Q: The target is the bacterial co-chaperonin GroES: MKKQSNKNIKIQPLADRVLVKPEENSDEKSPSGIIIPDTAQKEKPERGEVIAVGPGKRGDDNELIPVGVKVGDTVMFSKYGYDEVKIGEEEYYIINESNILAIIK

The starting minibinder is: SNYYKNKEYQNAAIIYDEDTGRFDLIFIRDGPESYPNVTKEEAIEVLREYGPDFEVDIAIKILDELEEEAQ

This is the structural model for those sequences.
Amino acid sequence: MKKQSNKNIKIQPLADRVLVKPEENSDEKSPSGIIIPDTAQKEKPERGEVIAVGPGKRGDDNELIPVGVKVGDTVMFSKYGYDEVKIGEEEYYIINESNILAIIK
Amino acid sequence: SNYYKNKEYQNAAIIYDEDTGRFDLIFIRDGPESYPNVTKEEAIEVLREYGPDFEVDIAIKILDELEEEAQ
């Protein structure tokens, strides 16, 4: 049995989708050490690093319109309409480019 | 026939395992819909059957590119 885990997995979004690695919500601790989770405020914009980008979508003239972010960008995005992908212990989101609110360099 | 003519594809992706040379195709709509651990030829069949409403030829090129990058 191999214990190991050098997984050589590549995730490539299609169309105008973007793969992001979300920043985890930080745990919030009281002075007594009790963890107060960052709540169910699900409408708060999230931040993450762009890991991969889709090839783009077709415009009205059938031209390929590339995605407007690049691998390595940090973005703010709306989490509505995203889906989670897990590989091993790593958690990623696939989002529409249209849900990206801002690029944070 | 045009099975998926107006199908909504939310957050579609291709996953490539460089160790096995196999693909997972993931189409996420009302829950995960995946075709795990397929060969490239099988992936092409799935992409063509899901039909003309997404960029099949571009997706097939992505399969090729993922294999090339693993070399």

A: Every structure and binding outcome here comes from computation, not from experimental measurement.

Q: What does A13G/I62Q/E69D do to the binder?

A: It is predicted to bind worse. In the binder's second helix, Glu69 forms a salt bridge with target Lys10, which the shorter Asp loses. Gln62 keeps Ile's contacts with target Gln12 and Pro55, while Gly13, in the first strand, only grazes the target, as Ala does. The starting sequence remains the working design.

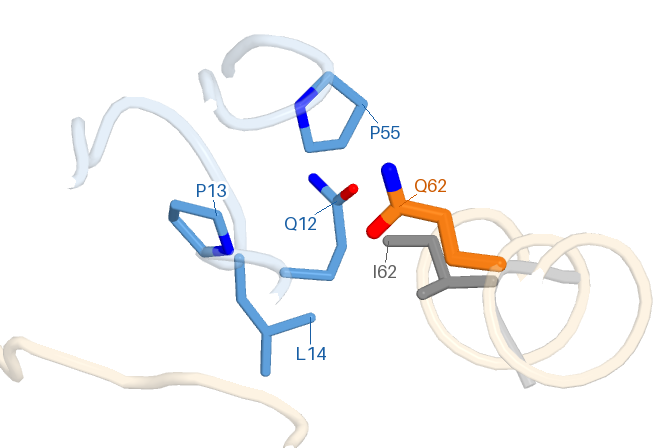
I62Q is shown near target Gln12 and Pro55, with the old side chain gray, the new one orange and target residues blue. Each close-up shows one of several predicted models, with close polar atoms joined by dashes; the text goes by what most predictions agree on, which may be fewer bonds.

Q: How does Y16F/I62L/L66F fare?

A: Predicted affinity is much lower. Binder Phe16 preserves the backbone pairing with target Lys10. On the helix, Leu62 loses target Pro55, and Phe66 reaches target Gln12 as well as Lys10. The reshaped helix face may fit poorly, but no single mutation can be blamed.

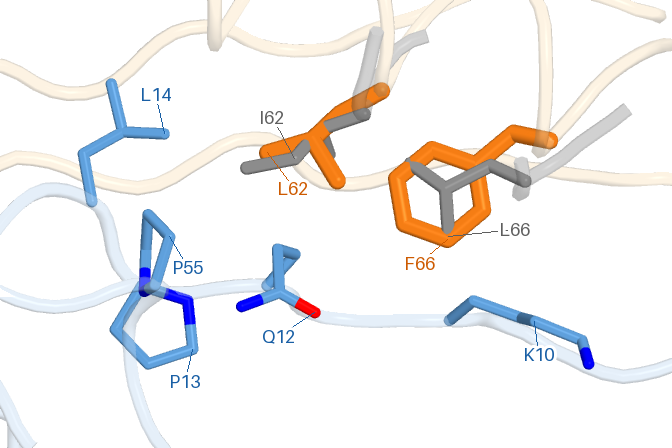
I62L and L66F are shown with target Lys10, Gln12 and Pro55.

Q: And E18V/I28P/S34T?

A: This mutant is expected to reduce affinity. Binder Val18, in a loop, gives up Glu's salt bridge with target Lys10, and neighboring Asp19 loses its hydrogen bond to target Asn8. Pro28 drops Ile's contact with target Asp83 and, lacking a backbone NH, may disturb the binder's second strand. Position 34 makes no lasting contact either way.

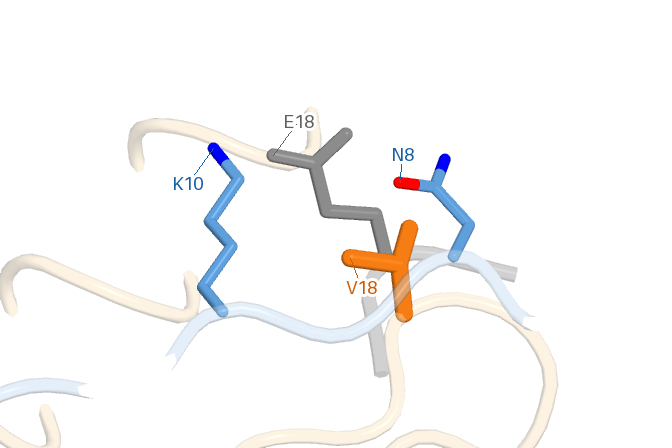
E18V is shown beside target Asn8 and Lys10.

Q: What about A12I/I14T/D17R?

A: It is predicted to weaken binding greatly, with no reliable bound arrangement emerging. In the working design, binder Ala12 and Ile14 pair through their backbones with target Leu14 and Gln12, and both side chains touch that leucine. Binder Asp17 lies against target Ile9. Changing size and polarity along this strand may upset the pairing.

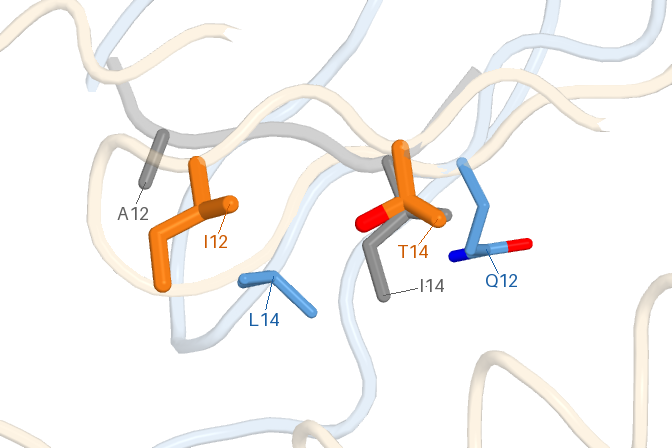
A12I and I14T are laid onto the earlier pose near target Gln12 and Leu14.

Q: What happens with A12L/I15R/I58D?

A: Predicted affinity falls sharply, and the binder cannot be placed with confidence. Binder Ile15 normally rests against target Ile11 and Ile87, and Ile58 against target Pro55 and Leu64. Putting charges on both nonpolar patches is plausibly costly, and Leu12 may crowd target Leu14.

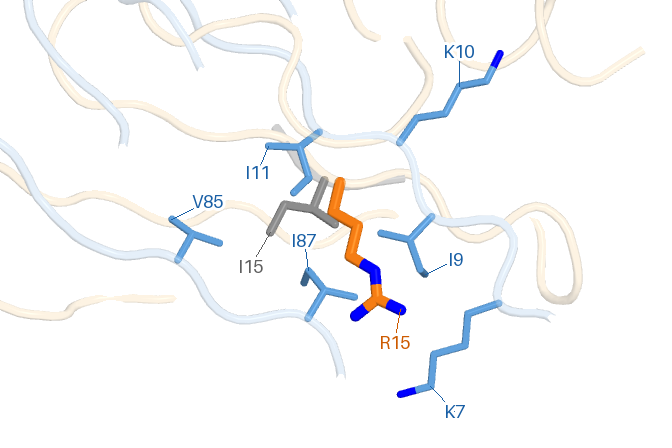
I15R is laid onto the earlier pose near target Ile9, Ile11 and Ile87.

Q: How about A13L/P32M?

A: This mutant is predicted to bind better and becomes the working design. Where binder Ala13 only brushes the target, Leu nestles among target Ile11, Pro13, Val85 and Ile94, apparently filling a hydrophobic hollow. Binder Ile15 also gains target Ile9. Met32, in the third strand, has no consistent target contact, though it could help indirectly.

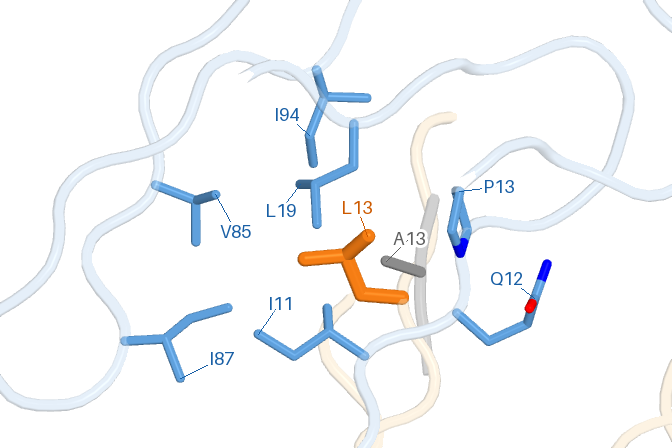
A13L is shown among target Ile11, Pro13, Val85 and Ile94.

Q: What comes of Y9F/N11D/A59L?

A: It is expected to reduce affinity substantially. Binder Asn11 hydrogen bonds to both target Arg17 and Asp83. Asp forms a salt bridge with the arginine but brings its negative charge close to Asp83, a likely penalty. Binder Phe9 only skims target Arg17, and Leu59 touches target Leu14, as Ala does.

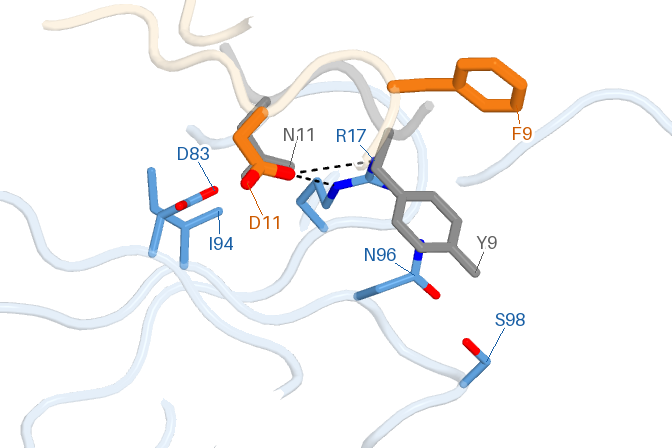
N11D and Y9F are shown near target Arg17, Asp83 and Ile94.

Q: And L13Q/Y16L/D19N?

A: It is predicted to bind far worse, without a dependable bound structure. Binder Gln13 would put a polar amide into the hydrophobic hollow, probably a poor match. The other mutations alter binder Tyr16, paired with target Lys10, and Asp19, hydrogen bonded to target Asn8, so they may contribute.

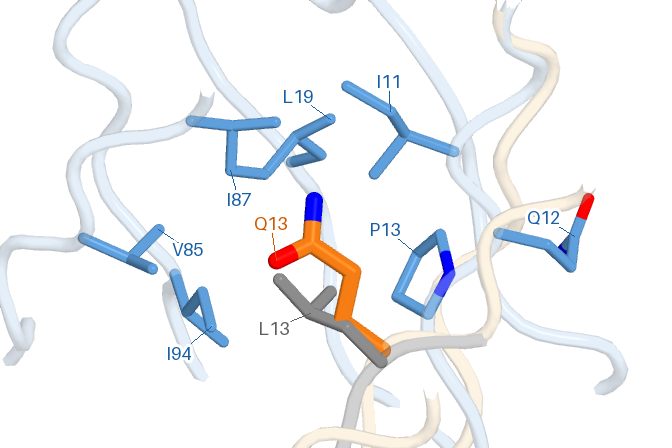
L13Q is laid onto the earlier pose among target Ile11, Pro13, Val85 and Ile94.

Q: What does F23Y/G51V/E55L do?

A: It is predicted to strengthen binding, and all three mutations join the working design. Binder Val51 reaches target Leu14 from a loop where Gly makes no steady contact. On the helix, Leu55 settles against target Ala15, which Glu only grazes. Binder Met32 now meets target Val85, although Asn11 loses its hydrogen bond to target Arg17. Tyr23 stays off the interface, so added nonpolar contact is the likeliest explanation.

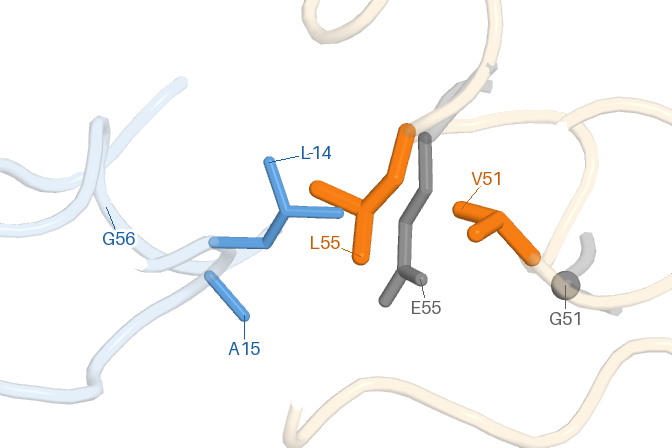
E55L and G51V are shown beside target Leu14 and Ala15.

Q: How does S34T/I58E/I62M compare?

A: Predicted affinity is lower. Binder Glu58 keeps target Pro55 but loses Leu64, and Val51 loses target Leu14. New contacts, from binder Met62 to target Leu14 and from Leu13 to target Leu19, apparently do not compensate. Thr34 stays clear of the target.

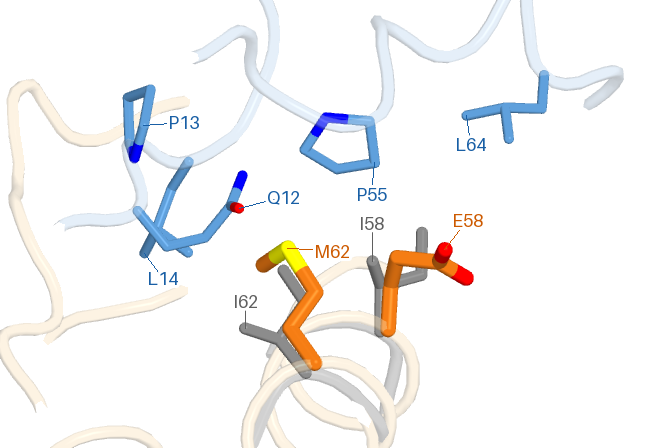
I58E and I62M are shown near target Leu14, Pro55 and Leu64.

Q: What about I58E/I62M alone?

A: This too is predicted to bind worse, so the decline does not require S34T. Binder Met62 again adds target Leu14, and Glu58 again loses target Leu64. A carboxylate seems a poor substitute for Ile beside that leucine.

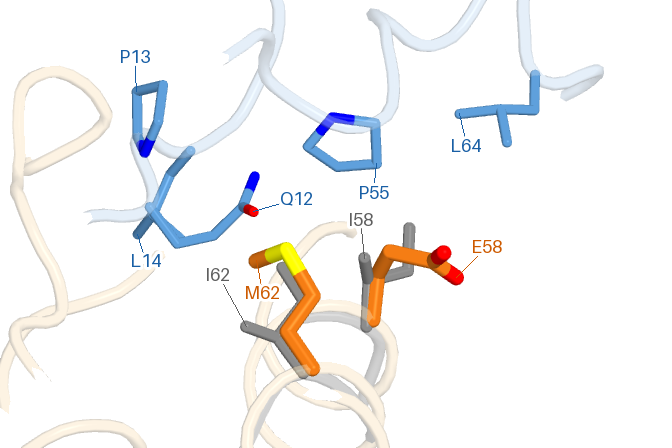
I58E and I62M are shown with target Gln12, Pro55 and Leu64.

Q: And Q10H/M32P/V51L?

A: The mutant is predicted to weaken binding markedly. Binder Gln10, in a loop, rests against target Ala15, whereas His only brushes it. Binder Pro32 loses target Val85, and Leu51 loses target Leu14 despite being larger than Val. These losses together may outweigh the restored hydrogen bond from binder Asn11 to target Arg17.

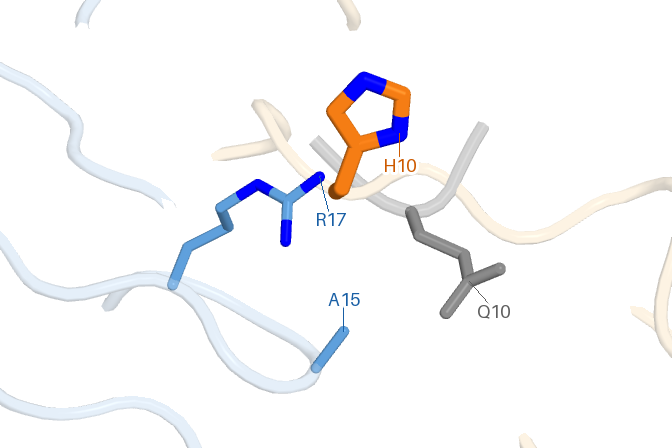
Q10H is shown near target Ala15 and Arg17.

Q: What is the effect of I62M/E68A?

A: Predicted affinity is about the same, so the working design stands. Binder Met62 touches target Gln12 and Pro55, as Ile does, and position 68 has no steady contact. Since Met is tolerated here, I58E is the likelier cause of the decline when those two are combined.

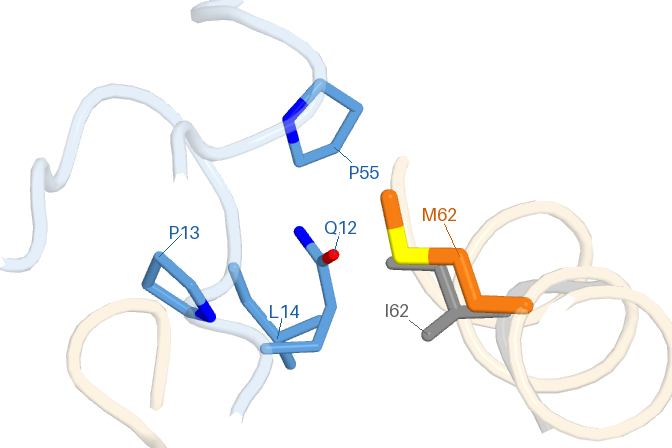
I62M is shown beside target Gln12 and Pro55.

Q: How does Q10R/E18V/E41K fare?

A: It is predicted to bind about as well and is not carried forward. Binder Arg10 trades target Ala15 for a salt bridge with Asp83 and a backbone hydrogen bond to Arg17, while binder Asn11 regains its bond to that arginine. Binder Val18 loses the salt bridge with target Lys10, and Val51 loses target Leu14. Gains and losses may cancel, with Lys41 making no contact.

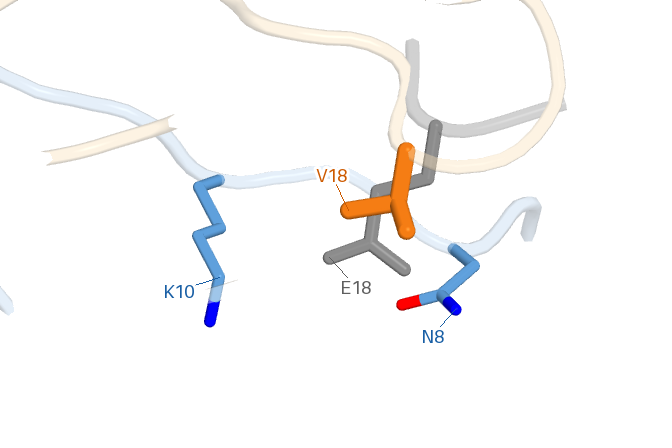
E18V is shown with target Asn8 and Lys10.

Q: What happens with Q10H/L13R/E69A?

A: It is expected to reduce affinity severely, and no trustworthy complex emerges. Binder Arg13 would push a charge into the hydrophobic hollow, Ala69 cannot form the salt bridge with target Lys10, and His10 alters the contact with target Ala15. The first is a strong suspect, though not isolated.

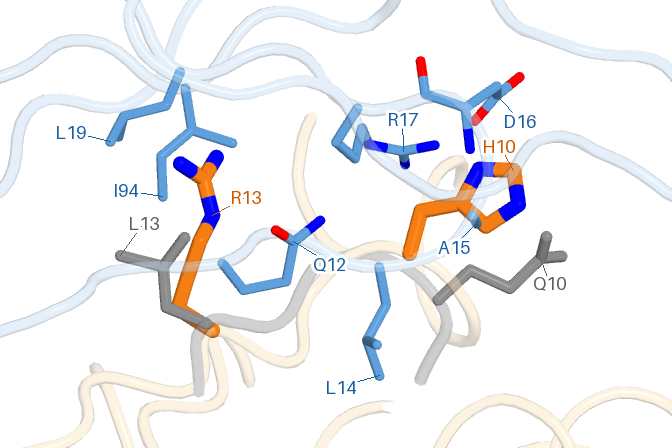
L13R and Q10H are laid onto the earlier pose near target Ala15, Leu19 and Ile94.

Q: And Q10S/F54Y/L55E?

A: This mutant is predicted to bind worse. Binder Phe54, on the helix, lies against target Lys57, Arg58 and Leu64, but Tyr replaces that packing with a backbone hydrogen bond to Arg58. Binder Glu55 only skims target Ala15, Ser10 exchanges Ala15 for a hydrogen bond to target Arg17, and Val51 loses target Leu14. The new polar contacts seem not to repay the lost packing.

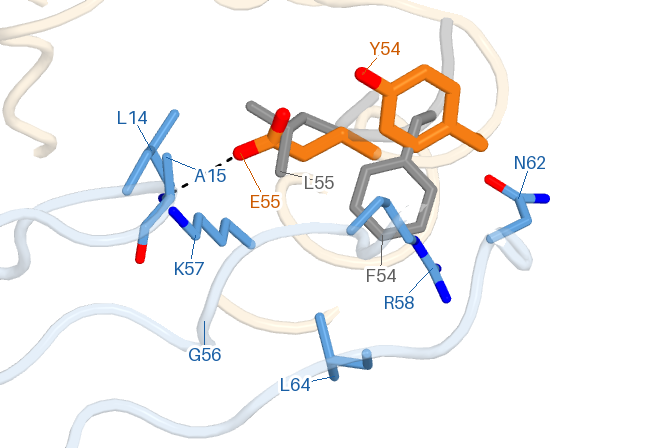
F54Y and L55E are shown near target Ala15, Lys57, Arg58 and Leu64.

Q: Which design is best overall?

A: The working design carrying A13L/F23Y/P32M/G51V/E55L is predicted to bind far better than the start, with a confidently modelled interface.

Its sequence is: SNYYKNKEYQNALIIYDEDTGRYDLIFIRDGMESYPNVTKEEAIEVLREYVPDFLVDIAIKILDELEEEAQ

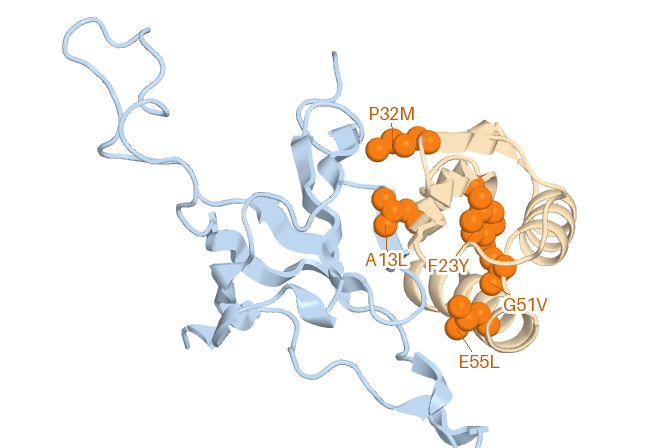
The final complex shows the target in pale blue, the binder in pale orange and the changed side chains as orange spheres.

Q: What does this target want from a binder?

A: The predictions favor backbone pairing from binder positions 12, 14, 16 and 18 to target Leu14, Gln12, Lys10 and Asn8. Along that strand, they favor Leu13 in the hollow formed by target Ile11, Pro13, Val85 and Ile94, and Ile15 against target Ile9, Ile11 and Ile87.

Nonpolar side chains extend the interface: binder Val51 and Leu55 at target Leu14 and Ala15, Phe54 and Ile58 at target Leu64, Met32 at target Val85, and Ile or Met at 62 against target Pro55. At the polar edges, neutral binder Asn11 suits target Asp83, and Glu69 suits target Lys10.

The predictions argue against polar or charged residues at binder positions 13, 15 and 58, an acid at 11, larger side chains at 12, and proline at 28 or 32. Because these mutations come in combinations, each individual preference remains an inference.